# Side-chain requirements at the interface of a minibinder and a phage head closure protein

The target was a phage head closure protein from Eubacteriales, possibly a single domain of it: MDDEIILIAVKTGTDDIGNPVVVEKTERAVICKVQSVDRQEFFKAGQVGMNPKYRFDTDKVNYNGEELVKYKDKVYGIYRTYERTDSDTIELYAEEKAGVTYVEQDD

The starting design was a minibinder of 85 residues: SREENKERVIQLAYDIFNRIRDYFKKRYGEKARAVILKSSYDYDEDDYFHNYYAYLLVRADYEKDGEPKTKYLAIKETLSVLKNQ

Structure prediction before any mutation:
Amino acid sequence: MDDEIILIAVKTGTDDIGNPVVVEKTERAVICKVQSVDRQEFFKAGQVGMNPKYRFDTDKVNYNGEELVKYKDKVYGIYRTYERTDSDTIELYAEEKAGVTYVEQDD
Amino acid sequence: SREENKERVIQLAYDIFNRIRDYFKKRYGEKARAVILKSSYDYDEDDYFHNYYAYLLVRADYEKDGEPKTKYLAIKETLSVLKNQ
């Protein structure tokens, strides 16, 4: 029922030969409910080349615009959010990211 | 420096606390309040990063439908800074 995710923000710099490298990151653990992305969302996201995997429902106060989320030791990209009008909950839609690299998930 | 980055992660945690407090006041009225009950700080490092940790335990008190309510929230913030290599 309740699960834990880590919201991640990164700052990228370059190393001595010009390759991108993560120079700073922040991580914040929050409680959420994990759901699979529904069929309509999967289809629409796939039309623009995304690979959606999860929807995380968490308290609105937990989300501060982070672009990455870690769940079960795998990092996903947050590609959209949705806030219901009469709720304290925000939905975070997470995709499997190809080509996004930072040190802990490279390979 | 390590002291500067300790202050940075603590400030990040306090920024989240301020956002929580402001949210409760906006949602439940200006009499809603939030307080920090406990705070702690920690540090470690791995091969790539210096890791700075801040923890705040927050109590929010508010009123919903004429009834007093309390909510406890934890802020667990980590700042990781790449080591000089």

The site had two main parts. The binder's third strand paired, backbone to backbone, with the target strand running from Val21 to Ala29. The binder's first helix lay against a short target helix around Val61 and reached Asp88 in a target loop. All structures and binding changes described here were computed, and none was confirmed by measurement. Each design carried one swap in the running best, initially the starting design.

## The first helix and the paired strand

The first design carried p.Arg19Ile. In the binder's first helix, Arg19 had hydrogen-bonded to the backbone of target Val61 and Tyr63 and packed against Val61 and Asn64. For binding to the target, the swap was predicted to be strongly detrimental. Ile19 held no lasting contact, probably because it is shorter and has no side-chain hydrogen-bond donor.

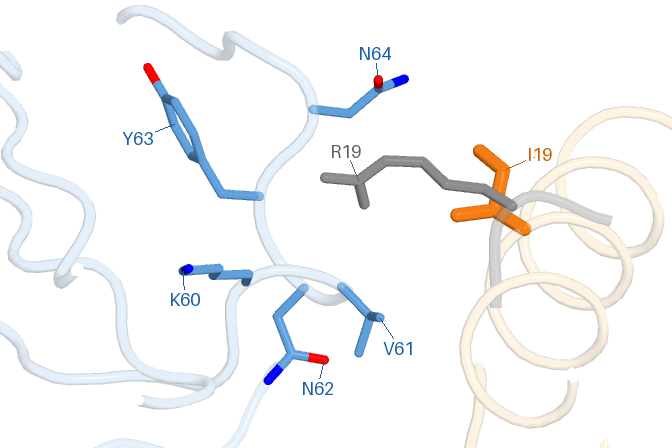
The p.Arg19Ile swap near target Lys60 to Asn64, with the old side chain in gray, the new one in orange and target residues in blue. These views use one predicted model apiece and draw its polar contacts as dashes; the text counts only contacts that most of the models share.

In the binder's third strand, p.Glu77Pro replaced a glutamate that formed a salt bridge with target Arg28. Bearing this substitution, the binder was predicted to bind less strongly. Pro77 only grazed target Glu27, and although binder Leu12 gained packing on target Thr26, the helix loosened its contacts with target Val61 and Tyr63. The lost charge pair was a likely cause, and proline also fits strands poorly.

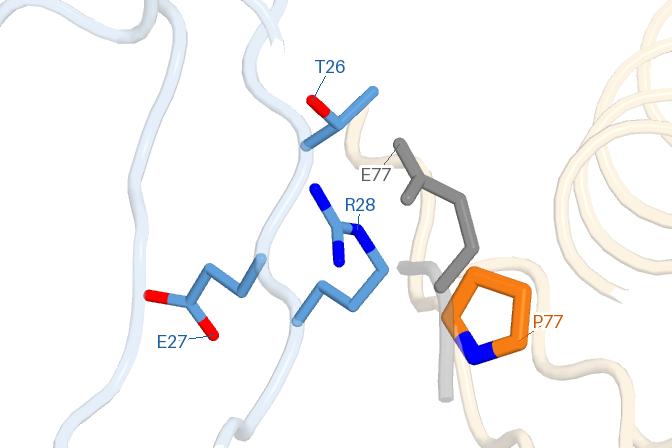
The p.Glu77Pro swap beside target Thr26, Glu27 and Arg28.

With p.Arg19Ser, a small polar residue replaced the arginine that reached the backbone of target Val61 and Tyr63. This binder was expected to stick to the target worse than the running best. Ser19 made no stable contact, and binder Leu82 came away from target Val21. Serine can donate a hydrogen bond but was presumably too short to deliver it.

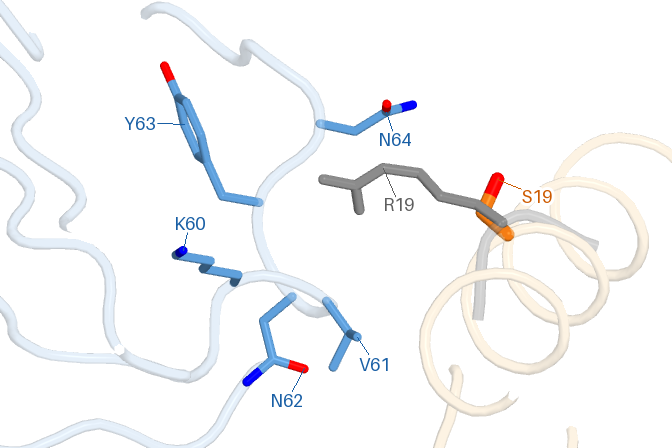
The p.Arg19Ser swap near target Lys60 to Asn64.

The swap p.Glu77Arg reversed the charge of the binder residue paired with target Arg28. Its computed effect on binding was highly detrimental. Arg77 packed against Arg28 and hydrogen-bonded to the backbone of target Glu27, while binder Tyr28 lost its bond to target Asp88. The new contacts apparently could not compensate for replacing an attraction with a pair of like charges.

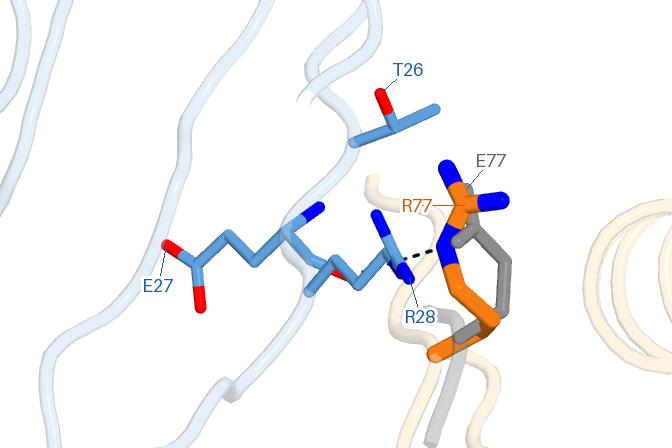
The p.Glu77Arg swap beside target Thr26, Glu27 and Arg28.

Earlier in the same strand, p.Lys71Arg altered the binder's salt-bridge partner for target Asp59. With this substitution, the modelled binding strength was essentially unchanged. Arg71 formed the same bridge, suggesting that either long, positive side chain could serve. The running best kept lysine.

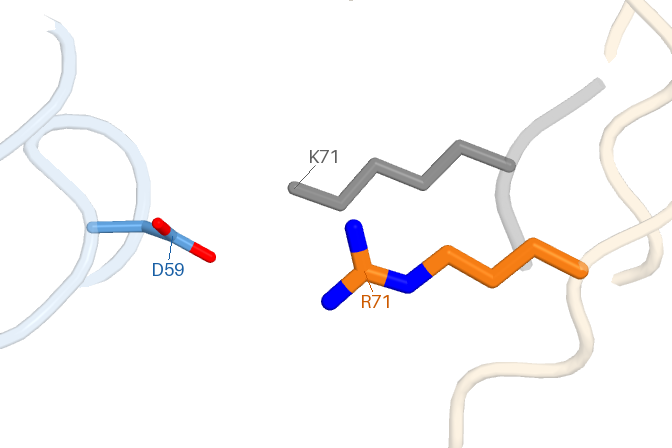
The p.Lys71Arg swap next to target Asp59.

In p.Glu77Met, a flexible, uncharged side chain replaced the glutamate bridging to target Arg28. The resulting binder was predicted to stick far worse than the running best. Met77 found no consistent partner, the binder shifted on the target, and packing was lost between binder Tyr23 and target Asp88 and between binder Phe49 and target Val22. Length without negative charge seemed insufficient here.

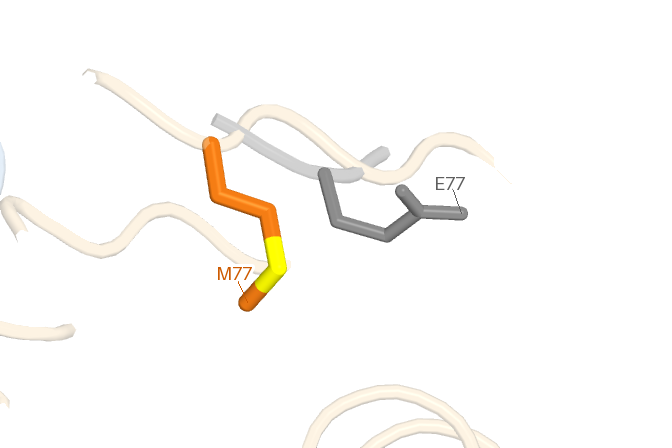
The p.Glu77Met swap, with the old binder laid onto the new pose and no target residue near enough to be drawn.

The swap p.Glu77Val exchanged the same partner of target Arg28 for a branched residue common in strands. For binding, it was computed to be detrimental. Val77 merely brushed target Glu27; binder Arg19 lost its bond to target Tyr63, and binder Leu82 its packing on target Val21. All four replacements at position 77 had given up the salt bridge, the likeliest shared reason for their decline.

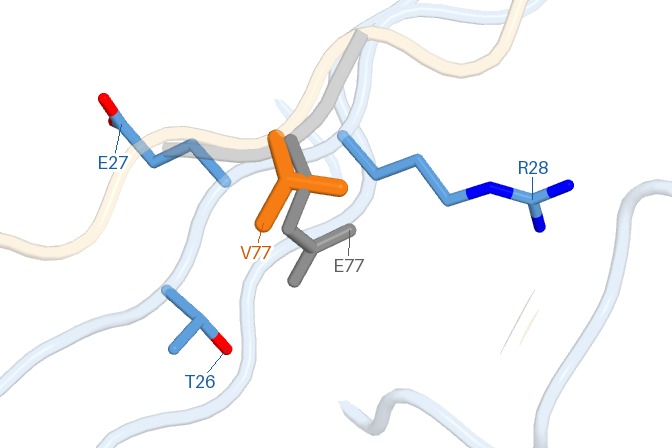
The p.Glu77Val swap beside target Thr26, Glu27 and Arg28.

## The binder loop and the surface around target Asp59 and Asp88

The swap p.Tyr48Asn lay in a binder loop, where the tyrosine had no persistent contact with the target. Bearing it, the binder was predicted to bind more strongly, and this design became the running best. Asn48 made no persistent contact either, so the contacts did not explain the gain.

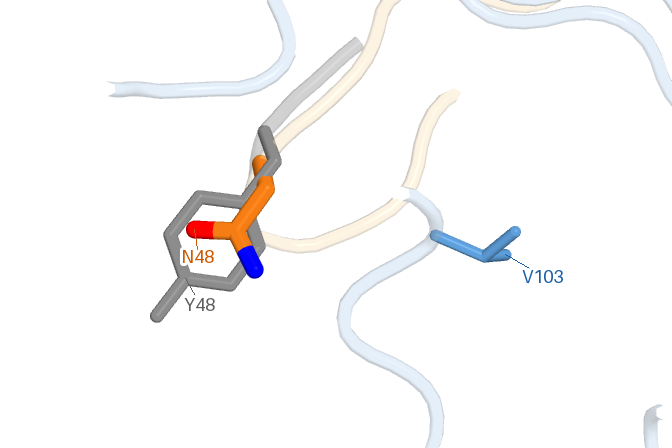
The p.Tyr48Asn swap near target Val103.

In the first helix, p.Tyr23Arg replaced a ring that packed on target Lys60, Val61 and Asp88 and hydrogen-bonded to Asp88. This binder was expected to stick worse than the running best. Arg23 formed salt bridges with target Asp59 and Asp88 and still packed on Val61 and Asp88, but binder Lys71 lost its bridge to Asp59 and binder Tyr28 its bond to Asp88. The arginine may have competed for acidic partners that were already engaged.

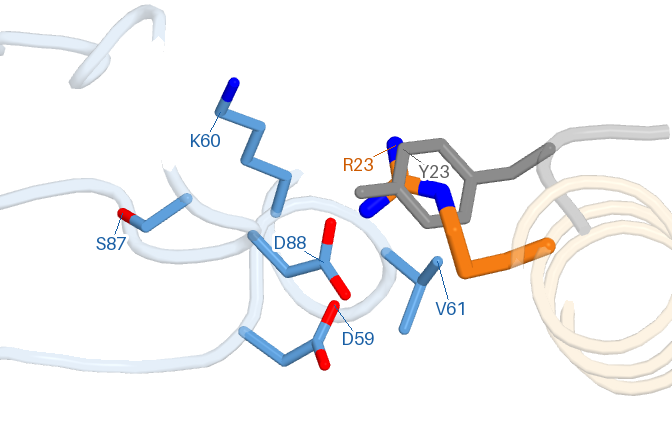
The p.Tyr23Arg swap among target Asp59, Lys60, Val61, Ser87 and Asp88.

The swap p.Lys71Ser shortened and neutralized the binder side chain that bridged to target Asp59. Its predicted effect on binding was detrimental. Ser71 made no lasting contact, probably lacking both the reach and the charge. Binder Arg19 gained packing on target Val61, but the links from binder Tyr28 to target Asp88 and from binder Lys76 to target Glu4 disappeared.

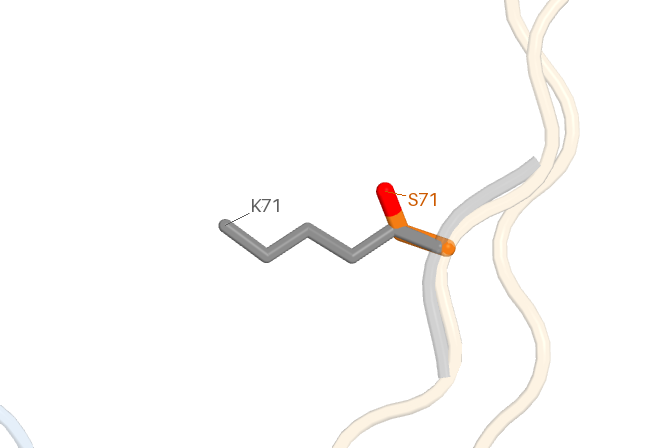
The p.Lys71Ser swap, with the old binder laid onto the new pose and no target residue near enough to be drawn.

Two positions along the strand, p.Leu73Phe enlarged a binder residue that only skimmed target Asp59 and Val61. With this substitution, the binder was computed to bind more strongly, and the swap joined p.Tyr48Asn in the running best. Phe73 packed against both target residues, suggesting that its ring filled space the leucine had left open. Binder Asn48 also came to rest on target Asp106, and binder Glu77 added packing on target Arg28.

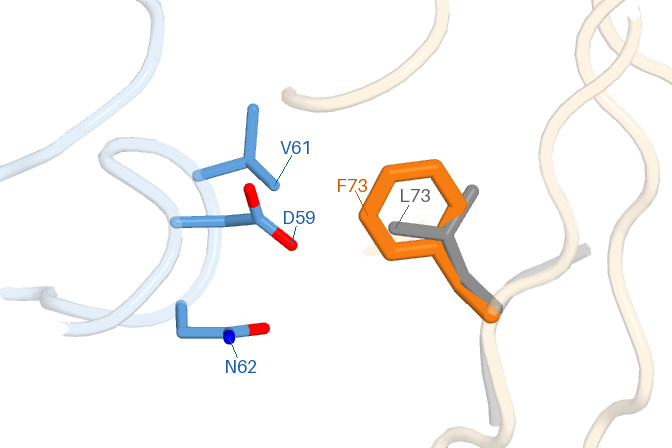
The p.Leu73Phe swap against target Asp59, Val61 and Asn62.

In the first helix, p.Ile16Leu exchanged a residue packed on target Arg28 for its isomer. This binder was predicted to stick about as well as the running best, and the swap was not retained. Leu16 kept the packing, so the exact branching seemed unimportant. Elsewhere, binder Leu12 gained contact with target Thr26, while binder Arg19 lost its bond to target Tyr63 and binder Tyr23 left target Lys60.

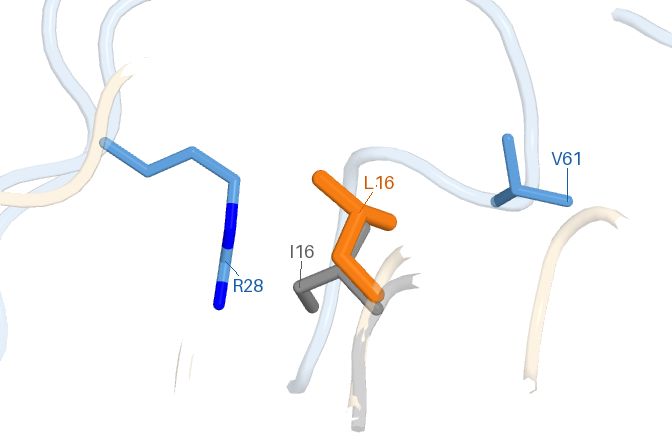
The p.Ile16Leu swap near target Arg28 and Val61.

Further along the helix, p.Arg27Leu replaced the binder arginine that formed a salt bridge with target Asp88. For binding, the swap was modelled as detrimental. Leu27 scarcely reached Asp88, and binder Tyr28, Tyr23 and Asn48 lost contacts with target Asp88, Lys60 and Asp106, respectively. A nonpolar side chain was probably a poor match for this acidic loop.

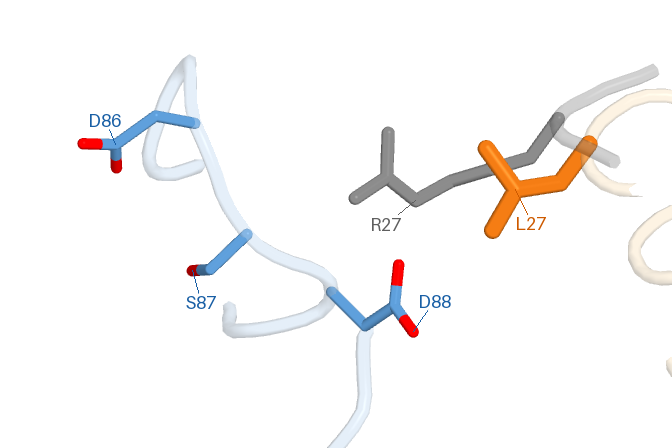
The p.Arg27Leu swap facing target Asp86, Ser87 and Asp88.

The swap p.Lys71Tyr put an aromatic ring in place of the lysine paired with target Asp59. Bearing it, the binder was expected to bind less strongly. Tyr71 made no stable contact, and binder Tyr23, Tyr28 and Asn48 lost contacts as in the preceding design, although binder Arg19 gained packing on target Val61. Together with the serine and arginine variants, this pointed to positive charge, more than size, as the requirement.

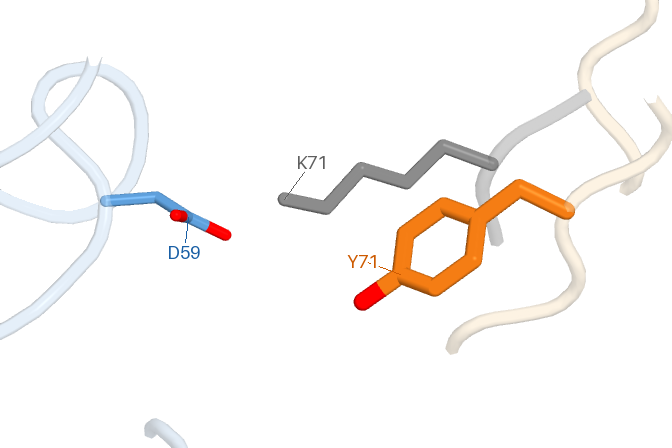
The p.Lys71Tyr swap next to target Asp59.

## The strand edge and the helix face

Near the end of the third strand, p.Val81Ile slightly enlarged a binder residue packed on target Glu24. This binder was predicted to stick about as well as the running best. Ile81 made the same contact, its extra carbon apparently adding little, and valine was kept.

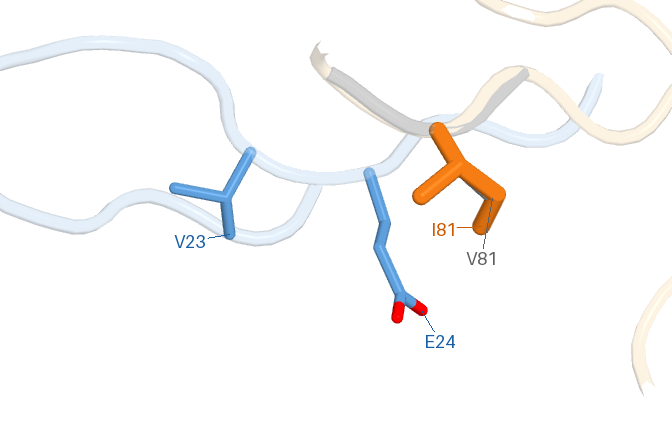
The p.Val81Ile swap beside target Val23 and Glu24.

In the first helix, p.Tyr28His replaced a tyrosine that hydrogen-bonded to and packed on target Asp88. For binding, the swap was computed to be roughly neutral, and it was not carried forward. His28 had no enduring contact, and binder Tyr23 left target Lys60. The bond from Tyr28 thus seemed dispensable, perhaps because binder Tyr23 and Arg27 still held Asp88.

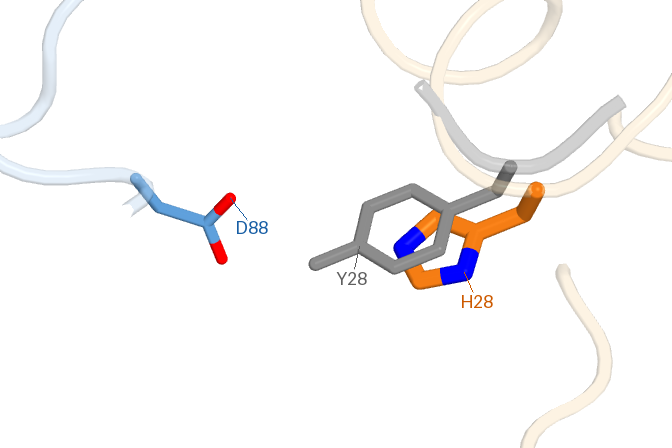
The p.Tyr28His swap near target Asp88.

In the binder's second strand, p.Phe49Trp enlarged a ring that rested on target Lys25. With this substitution, the predicted binding strength was about the same, so phenylalanine stayed. Trp49 spread across target Val22, Val23 and Lys25, while neighbouring binder Asn48 lost its packing on target Asp106. The gain and the loss may have cancelled.

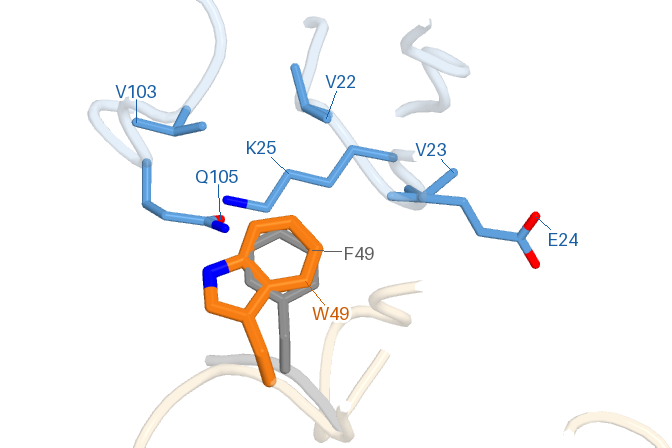
The p.Phe49Trp swap near target Val22 to Lys25, Val103 and Gln105.

The swap p.Arg19Asp reversed a charge in the first helix. In the running best, Arg19 hydrogen-bonded to the backbone of target Lys60, Val61 and Tyr63, bonded to and packed on target Asn64, and lay close to the like charge of target Arg28. The new binder was expected to stick worse than the running best. Asp19 only grazed Val61, and packing on target Asp106 and Arg28 by binder Asn48 and Glu77 was lost. As with isoleucine and serine, the loss of a long hydrogen-bond donor was the likely cause, here outweighing any relief of repulsion.

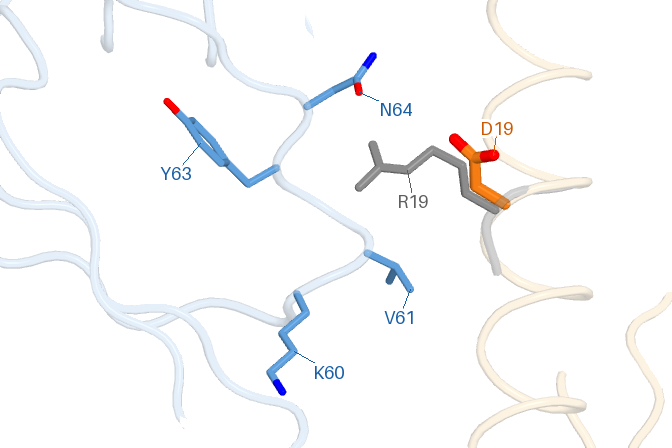
The p.Arg19Asp swap near target Lys60, Val61, Tyr63 and Asn64.

In the third strand, p.Leu82Ile altered a binder residue that packed on target Val21 and Val23 and paired with the backbone of Val23. Its modelled effect on binding was about neutral, and it was not adopted. Ile82 kept the backbone bond and the packing on Val23, which seemingly sufficed, although it left Val21 and binder Asn48 no longer packed on target Asp106.

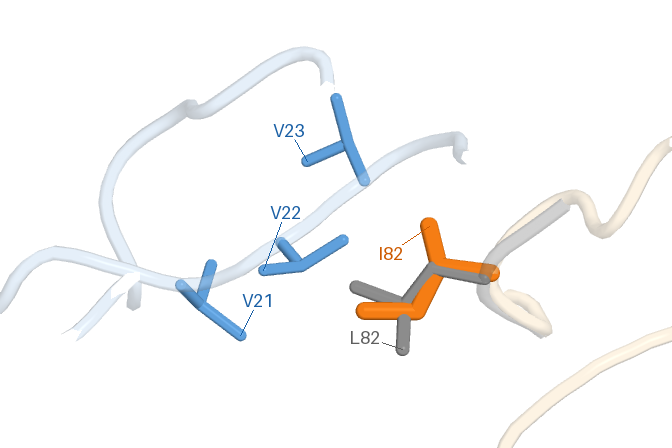
The p.Leu82Ile swap beside target Val21, Val22 and Val23.

## The complex and its requirements

The best design overall carried p.Tyr48Asn+p.Leu73Phe. It was predicted to bind far better than the starting design, with a confidently modelled interface in which binder Asn48 both packed on and hydrogen-bonded to target Asp106.

Its sequence was: SREENKERVIQLAYDIFNRIRDYFKKRYGEKARAVILKSSYDYDEDDNFHNYYAYLLVRADYEKDGEPKTKYFAIKETLSVLKNQ

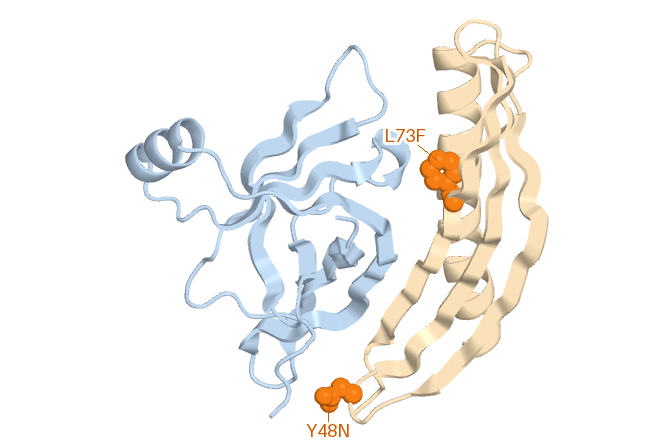
The whole final complex, with the target in pale blue, the binder in pale orange and the side chains that differ from the start as orange spheres.

The predictions favored a binder that paired its third strand with target Val23 to Ala29 and met the surrounding charges with opposite ones. This meant glutamate at binder position 77 for target Arg28, lysine or arginine at 71 for target Asp59, and arginine at 27 for target Asp88. They also favored arginine at binder position 19, long enough to donate hydrogen bonds to the target backbone around Val61, and tyrosine at 23 and phenylalanine at 73 to pack on that valine. Asparagine was preferred to tyrosine at 48, for reasons that remained unclear.

Binder positions 16, 28, 49, 81 and 82 tolerated the similar residues tried, without predicted benefit. The changes to avoid, according to the predictions, were shortening Arg19, removing the charge of Arg27, Lys71 or Glu77, placing a positive residue at 77 opposite target Arg28, and trading Tyr23 for an arginine directed at target aspartates that already had partners.